User: A phenylalanine sits among charged and small nonpolar residues on a helix of my target, the NACHT-NTPase and P-loop NTPases N-terminal domain-containing protein from Tuber. The binder is a nanobody, numbered sequentially.

Target: MPKQKPSSAKALYRAAASARFLAEDVRAALLICPQLPHVDEIIRGVDEIGGVLDGVLGGLRDGSEKEGLEREVVERCRRTLDAVVGVVDLFLEEEVEGY

Starting binder: QVQLQESGGGLVMTGGSLRLSCAVSGRALSRLAIAWFRQAPGKEREFVSGMKWSDGSTYSADSVKDRFTISRDKTKNTVYLQMNSLKPEDTAVYYCAAGYTFGGRIYTEDDRYYYWGQGTQVTVSS

Reply: All structures and binding effects here are predictions and may be mistaken. The starting binder has no reliable pose, so its contacts are unknown.

User: How would R27Q/D111W/Y114E, in CDR1 and CDR3, change engagement with the target?

Reply: It weakens predicted engagement. There is still no reliable pose to explain why.

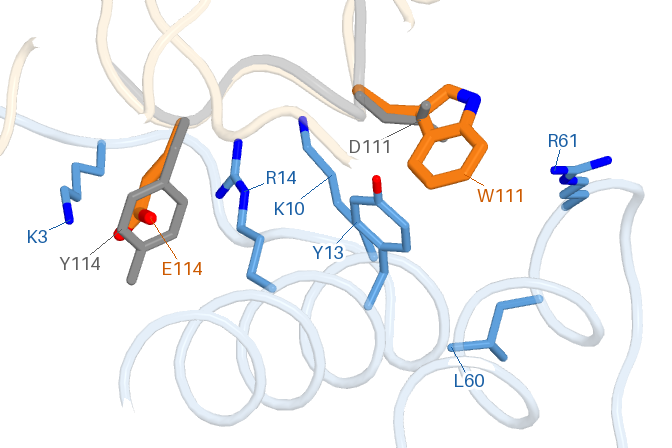
D111W and Y114E near target K10, Y13 and R14, with old side chains gray, new ones orange and target residues blue. Here and below, any dashes link polar atoms that lie close in one sampled model; the text follows the consensus of the predictions, so the two can differ.

User: Identify the impact of D111W/R112L/Y114F, all in CDR3, on binding strength.

Reply: Predicted strength decreases. Two charges give way to hydrophobic side chains, but the placement remains too uncertain to interpret.

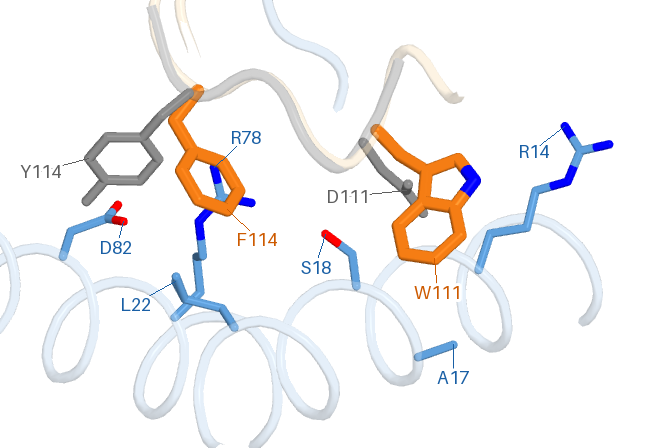
Y114F and D111W near target R14, S18, L22 and R78.

User: Quick check on G103L in CDR3: gain, loss, or wash?

Reply: A large predicted gain, and this becomes the working design. A credible pose appears, with L103 against target A28. Leucine probably covers the helix surface that this small alanine leaves open, and may also stiffen the loop.

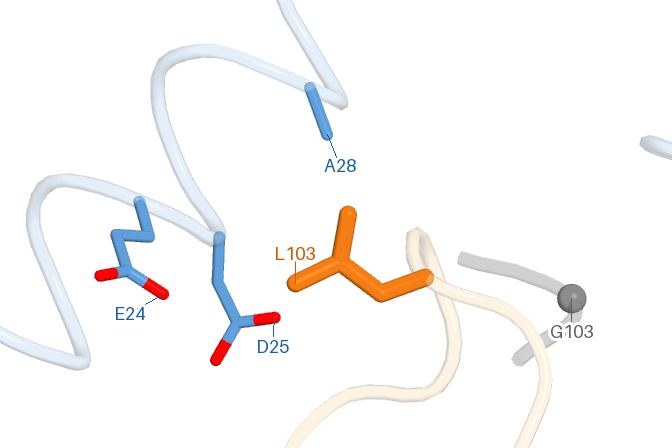
G103L near target E24, D25 and A28.

User: Y100 in CDR3 rests on target L22, D25 and V85. Does Y100K reduce affinity?

Reply: Yes, predicted affinity drops sharply, and the pose becomes unreliable. Lysine could pair with D25, but it likely cannot replace a broad ring against leucine and valine.

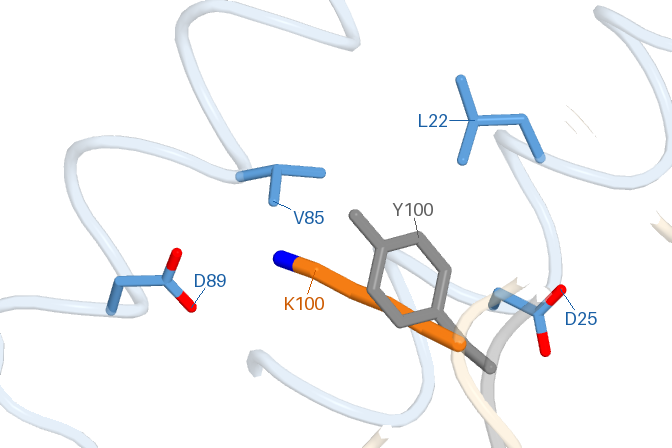
Y100K near target L22, D25 and V85.

User: Binder A28, in CDR1, touches target D89. Y114 lies against target F21, L22 and D25, hydrogen bonding to D25 and the F21 and L22 backbone. Is A28T/Y114F harmful or helpful?

Reply: Harmful, the prediction says. T28 hydrogen bonds to target D89, while F114 settles against target S18, A19, L22 and R78 in a shifted pose. Losing the tyrosine hydroxyl's bonds may be the cost, though the mutations aren't separated.

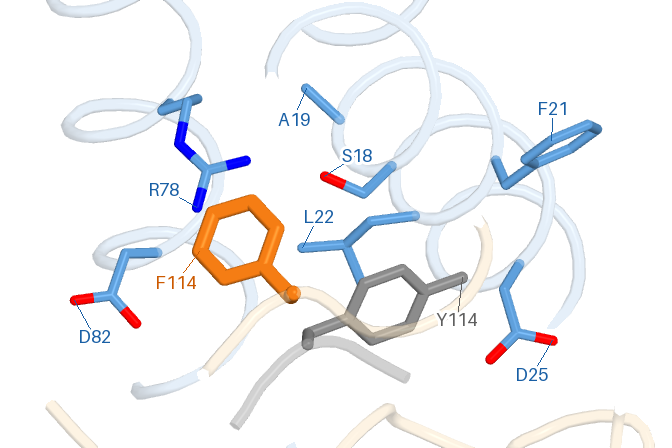
Y114F near target F21, L22, D25 and R78.

User: How would Y114M alone, replacing that same tyrosine, change engagement?

Reply: Modelled engagement weakens. Methionine touches target S18, L22 and R78 and keeps a backbone hydrogen bond to R78, but the bonds to F21, L22 and D25 vanish and the binder shifts. This pose seems to rely on the hydroxyl.

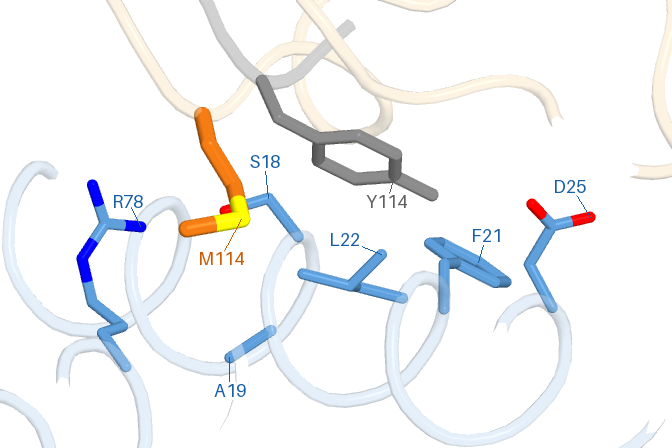
Y114M near target S18, L22, D25 and R78.

User: G99 in CDR3 has no lasting target contact. What does G99A do to binding strength?

Reply: Computed strength falls steeply. Alanine gains no contact, while L103 leaves target A28, D111 leaves target S18, and R112 loses its salt bridge to target E24. The methyl may disturb the loop's shape while offering nothing in return.

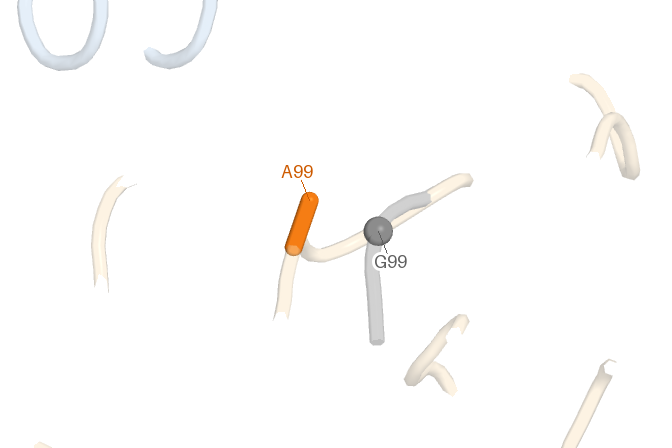
G99A, with no target residue close enough to draw.

User: L103 touches target A28, and Y114 holds the F21 to D25 stretch. L103V/Y114M: gain, loss, or wash?

Reply: A predicted wash, so the working design stays. The pose shifts, and M114 again lacks the hydroxyl's bonds. V103 touches target D25 and A28, and the backbones of V103 and F102 hydrogen bond to D25, perhaps offsetting the methionine's cost.

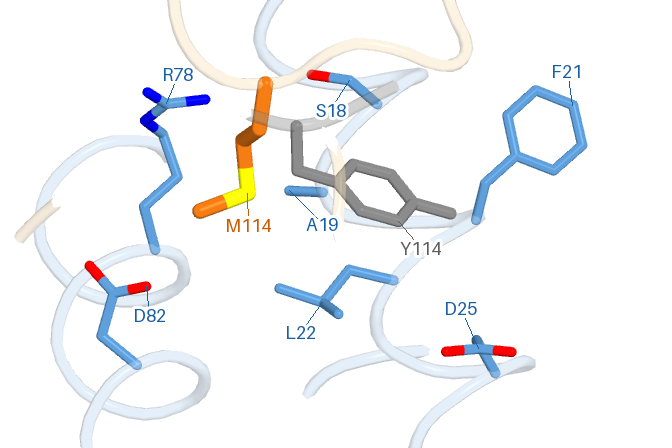
Y114M near target S18, L22, D25 and R78.

User: Binder A28 touches target D89, and Y115 in CDR3 grazes target R78 and D82. Does A28I/Y115N reduce affinity?

Reply: Yes, expected affinity decreases. I28 finds no stable contact and N115 only brushes R78. The binder moves, pulling Y100 off target D25 and Y114 off target F21. Either mutation could be responsible.

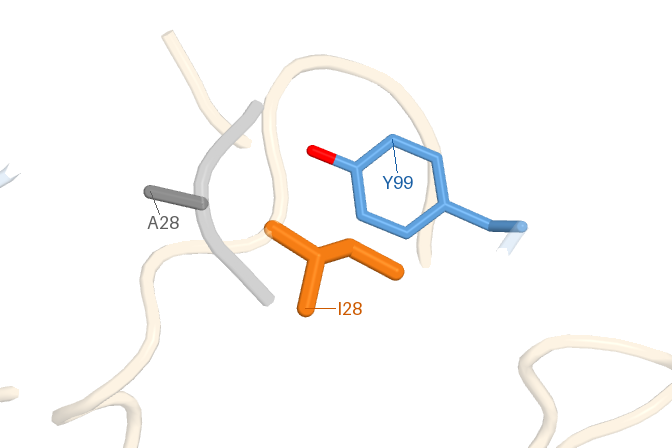
A28I near target Y99.

User: F102 in CDR3 sits against target D25, A29, I32 and L92. Is F102Y harmful or helpful?

Reply: Helpful, by prediction, and it joins the working design. The ring lies on target A28, A29 and I32 and now hydrogen bonds to target D89. Tyrosine likely suits a nonpolar patch with an acid at its edge.

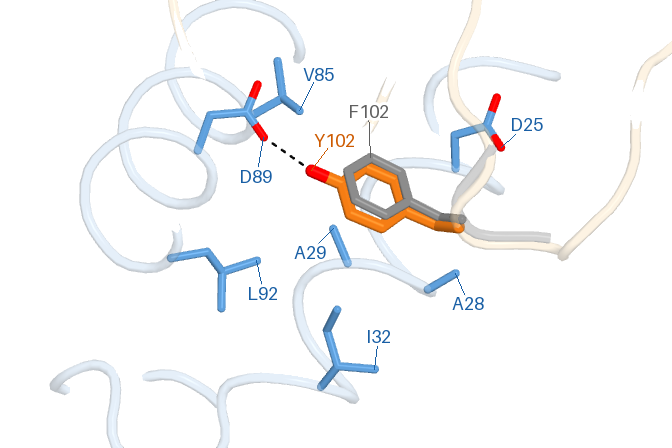
F102Y near target A28, A29, I32 and D89.

User: R31 in CDR1 touches target L92, and Y100 covers target L22, D25 and V85. R112 rests on target F21 and pairs with E24. How would R31I/Y100L/R112S change engagement?

Reply: Predicted engagement weakens greatly, leaving no trustworthy pose. Losing the Y100 ring is a plausible cause, but two interface arginines go with it.

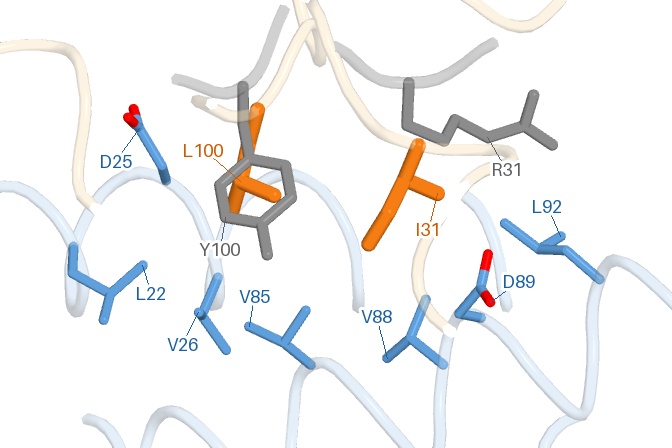
Y100L and R31I near target L22, V85 and L92.

User: R27 touches target L90 and forms a salt bridge with E93. Binder A28 touches target D89, and its backbone bonds to E93. What is the impact of R27G/A28G?

Reply: Computed binding strength is essentially unaffected, and neither mutation is kept. G27 loses its contacts, while G28 retains the backbone bond. These side chains probably contribute little.

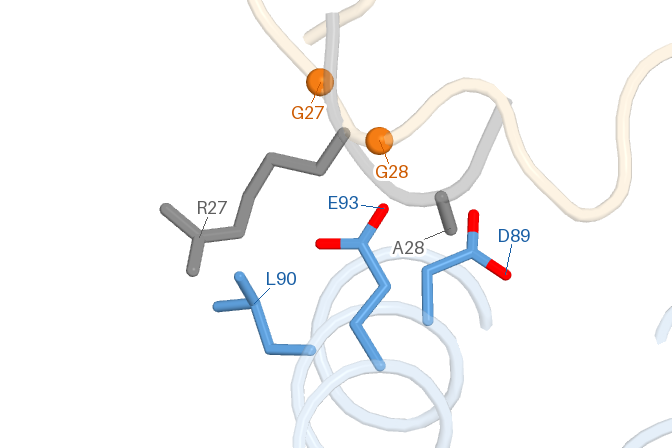
A28G and R27G near target D89, L90 and E93.

User: Binder A28 meets target D89 and E93, R112 meets target F21 and E24, and Y115 skims target R78, D82 and V85. A28N/R112W/Y115Q: gain, loss, or wash?

Reply: A heavy predicted loss, with no dependable pose. Tryptophan cannot form the salt bridge to E24, which may matter, but the effect can't be assigned to one mutation.

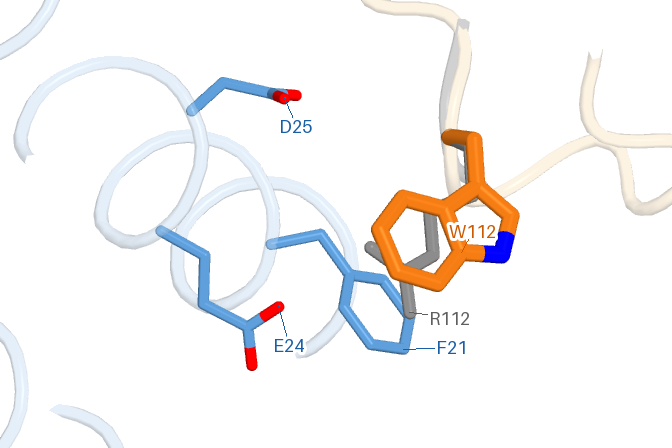
R112W near target F21, E24 and D25.

User: Binder A28 still has those contacts, and Y113 in CDR3 just brushes target S18. Does A28T/Y113F reduce affinity?

Reply: No, modelled affinity increases, and both mutations enter the working design. T28 rests on target E93, F113 still only brushes S18, and L103 gains contact with target E24. These small changes don't clearly explain the gain.

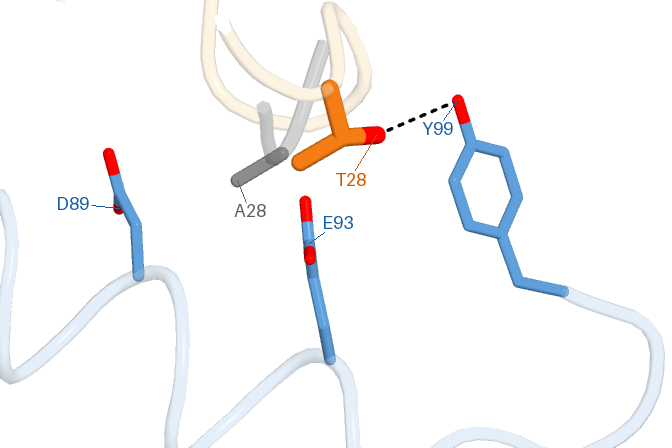
Binder A28T near target D89, E93 and Y99.

User: T28 touches target E93, Y100 covers target L22, D25 and V85, and R112 meets target F21 and E24. Is T28W/Y100R/R112N harmful or helpful?

Reply: Very harmful, as modelled, and the pose is no longer credible. That fits a need for the Y100 ring, though the other mutations may contribute.

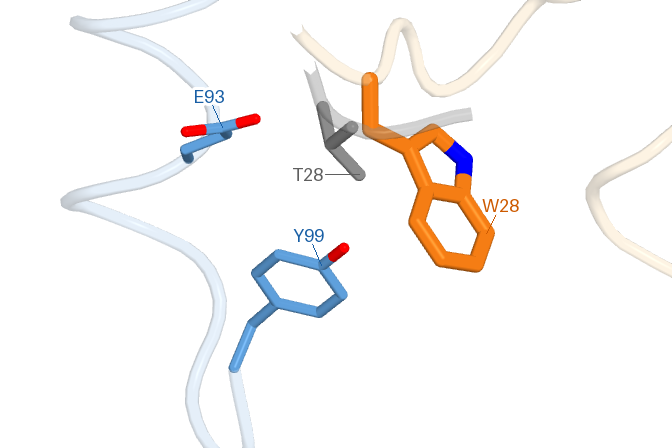
T28W near target E93 and Y99.

User: T28 touches target E93, while Y102 lies on target A28, A29 and I32 and bonds to D89. How would T28S/Y102L change engagement?

Reply: It greatly weakens predicted engagement. S28 hydrogen bonds to target D89, and L102 moves onto target V26, A29, V85 and L92. In the shifted pose R31 pairs with D89, but Y100 leaves target D25 and L103 leaves target E24. The new contacts apparently don't repay those lost.

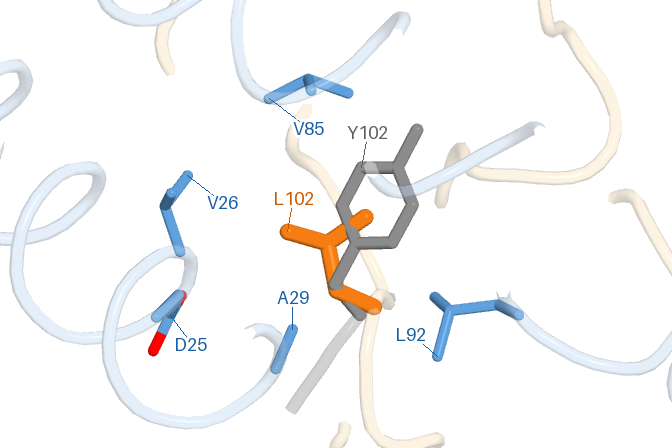
Y102L near target V26, A29, V85 and L92.

User: What does Y102L alone, replacing that same ring, do to binding strength?

Reply: Predicted strength again falls sharply, so T28S isn't needed for the loss. L102 contacts target V26, A29 and V85, with a similar shift. In this background, leucine seems unable to make up for tyrosine's reach to I32 and bond to D89.

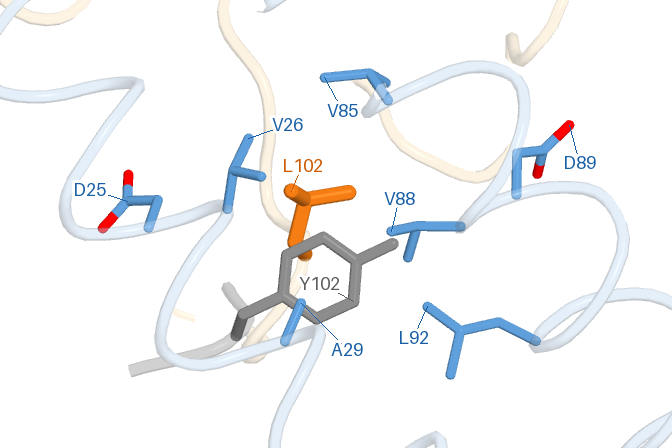
Y102L near target V26, A29, V85 and D89.

User: G99 has no lasting contact, Y102 spans target A28, A29, I32 and D89, and Y114 holds target S18, F21, L22 and D25. G99E/Y102L/Y114F: gain, loss, or wash?

Reply: A predicted gain, and all three are kept. The pose shifts: E99 forms a salt bridge with target R78, L102 sits on target V26, A29 and V85, and F114 on target A15 and R78. Unlike alanine, glutamate offers a charge, which may anchor an arrangement that suits the other two mutations. It is never tested alone, so the credit belongs to the combination.

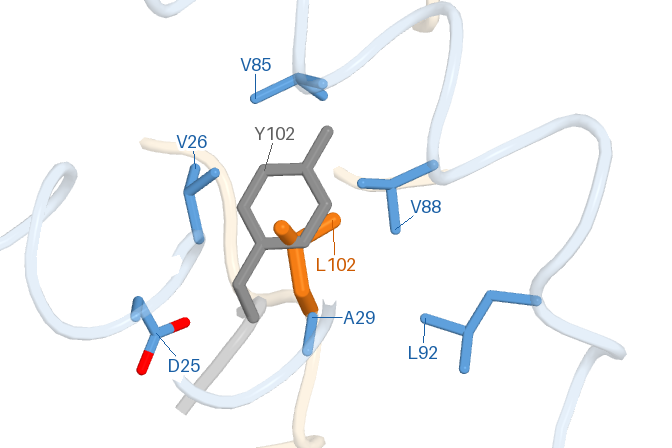
Y102L near target V26, A29 and V85.

User: Which design is best overall?

Reply: That last one, carrying A28T/G99E/F102L/G103L/Y113F/Y114F. It is predicted to bind far better than the start, with a confidently modelled interface.

Final binder: QVQLQESGGGLVMTGGSLRLSCAVSGRTLSRLAIAWFRQAPGKEREFVSGMKWSDGSTYSADSVKDRFTISRDKTKNTVYLQMNSLKPEDTAVYYCAAEYTLLGRIYTEDDRFFYWGQGTQVTVSS

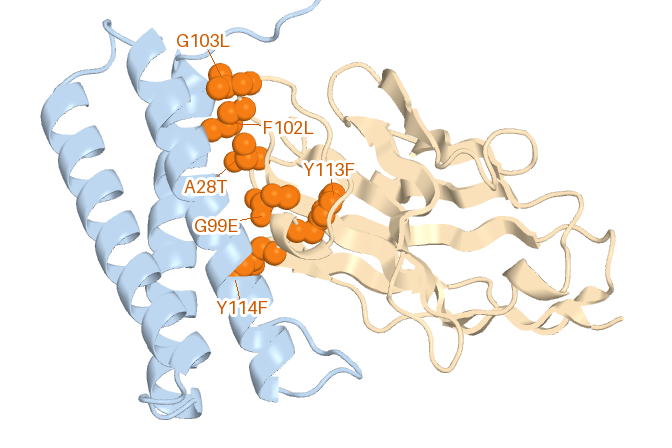
The final complex, with the target pale blue, the binder pale orange and side chains that differ from the start as orange spheres.

User: What does this target want from a binder?

Reply: The predictions favor a CDR3 that lays nonpolar side chains across the helices: tyrosine at 100 on target L22 and V85, leucine at 102 on target V26, A29 and V85, and leucine or possibly valine at 103 near target A28 and A29. Binder R112 covers target F21, and F114 meets target A15 and R78.

Around that core, they favor polar partners for the target's charges: binder E99 for R78, R31 for D89, Y107 for D25 and Y115 for D82, although none is tested alone. Framework R45 remains near target R14, a possible repulsion.

They disfavor glycine at 103, alanine at 99 and replacing Y100. Every design with a large residue at binder position 28 or without R112 also fares worse, though always alongside other mutations. Positions 102 and 114 depend on context: tyrosines are favored in the earlier pose, while leucine and phenylalanine bring a predicted gain only together with E99.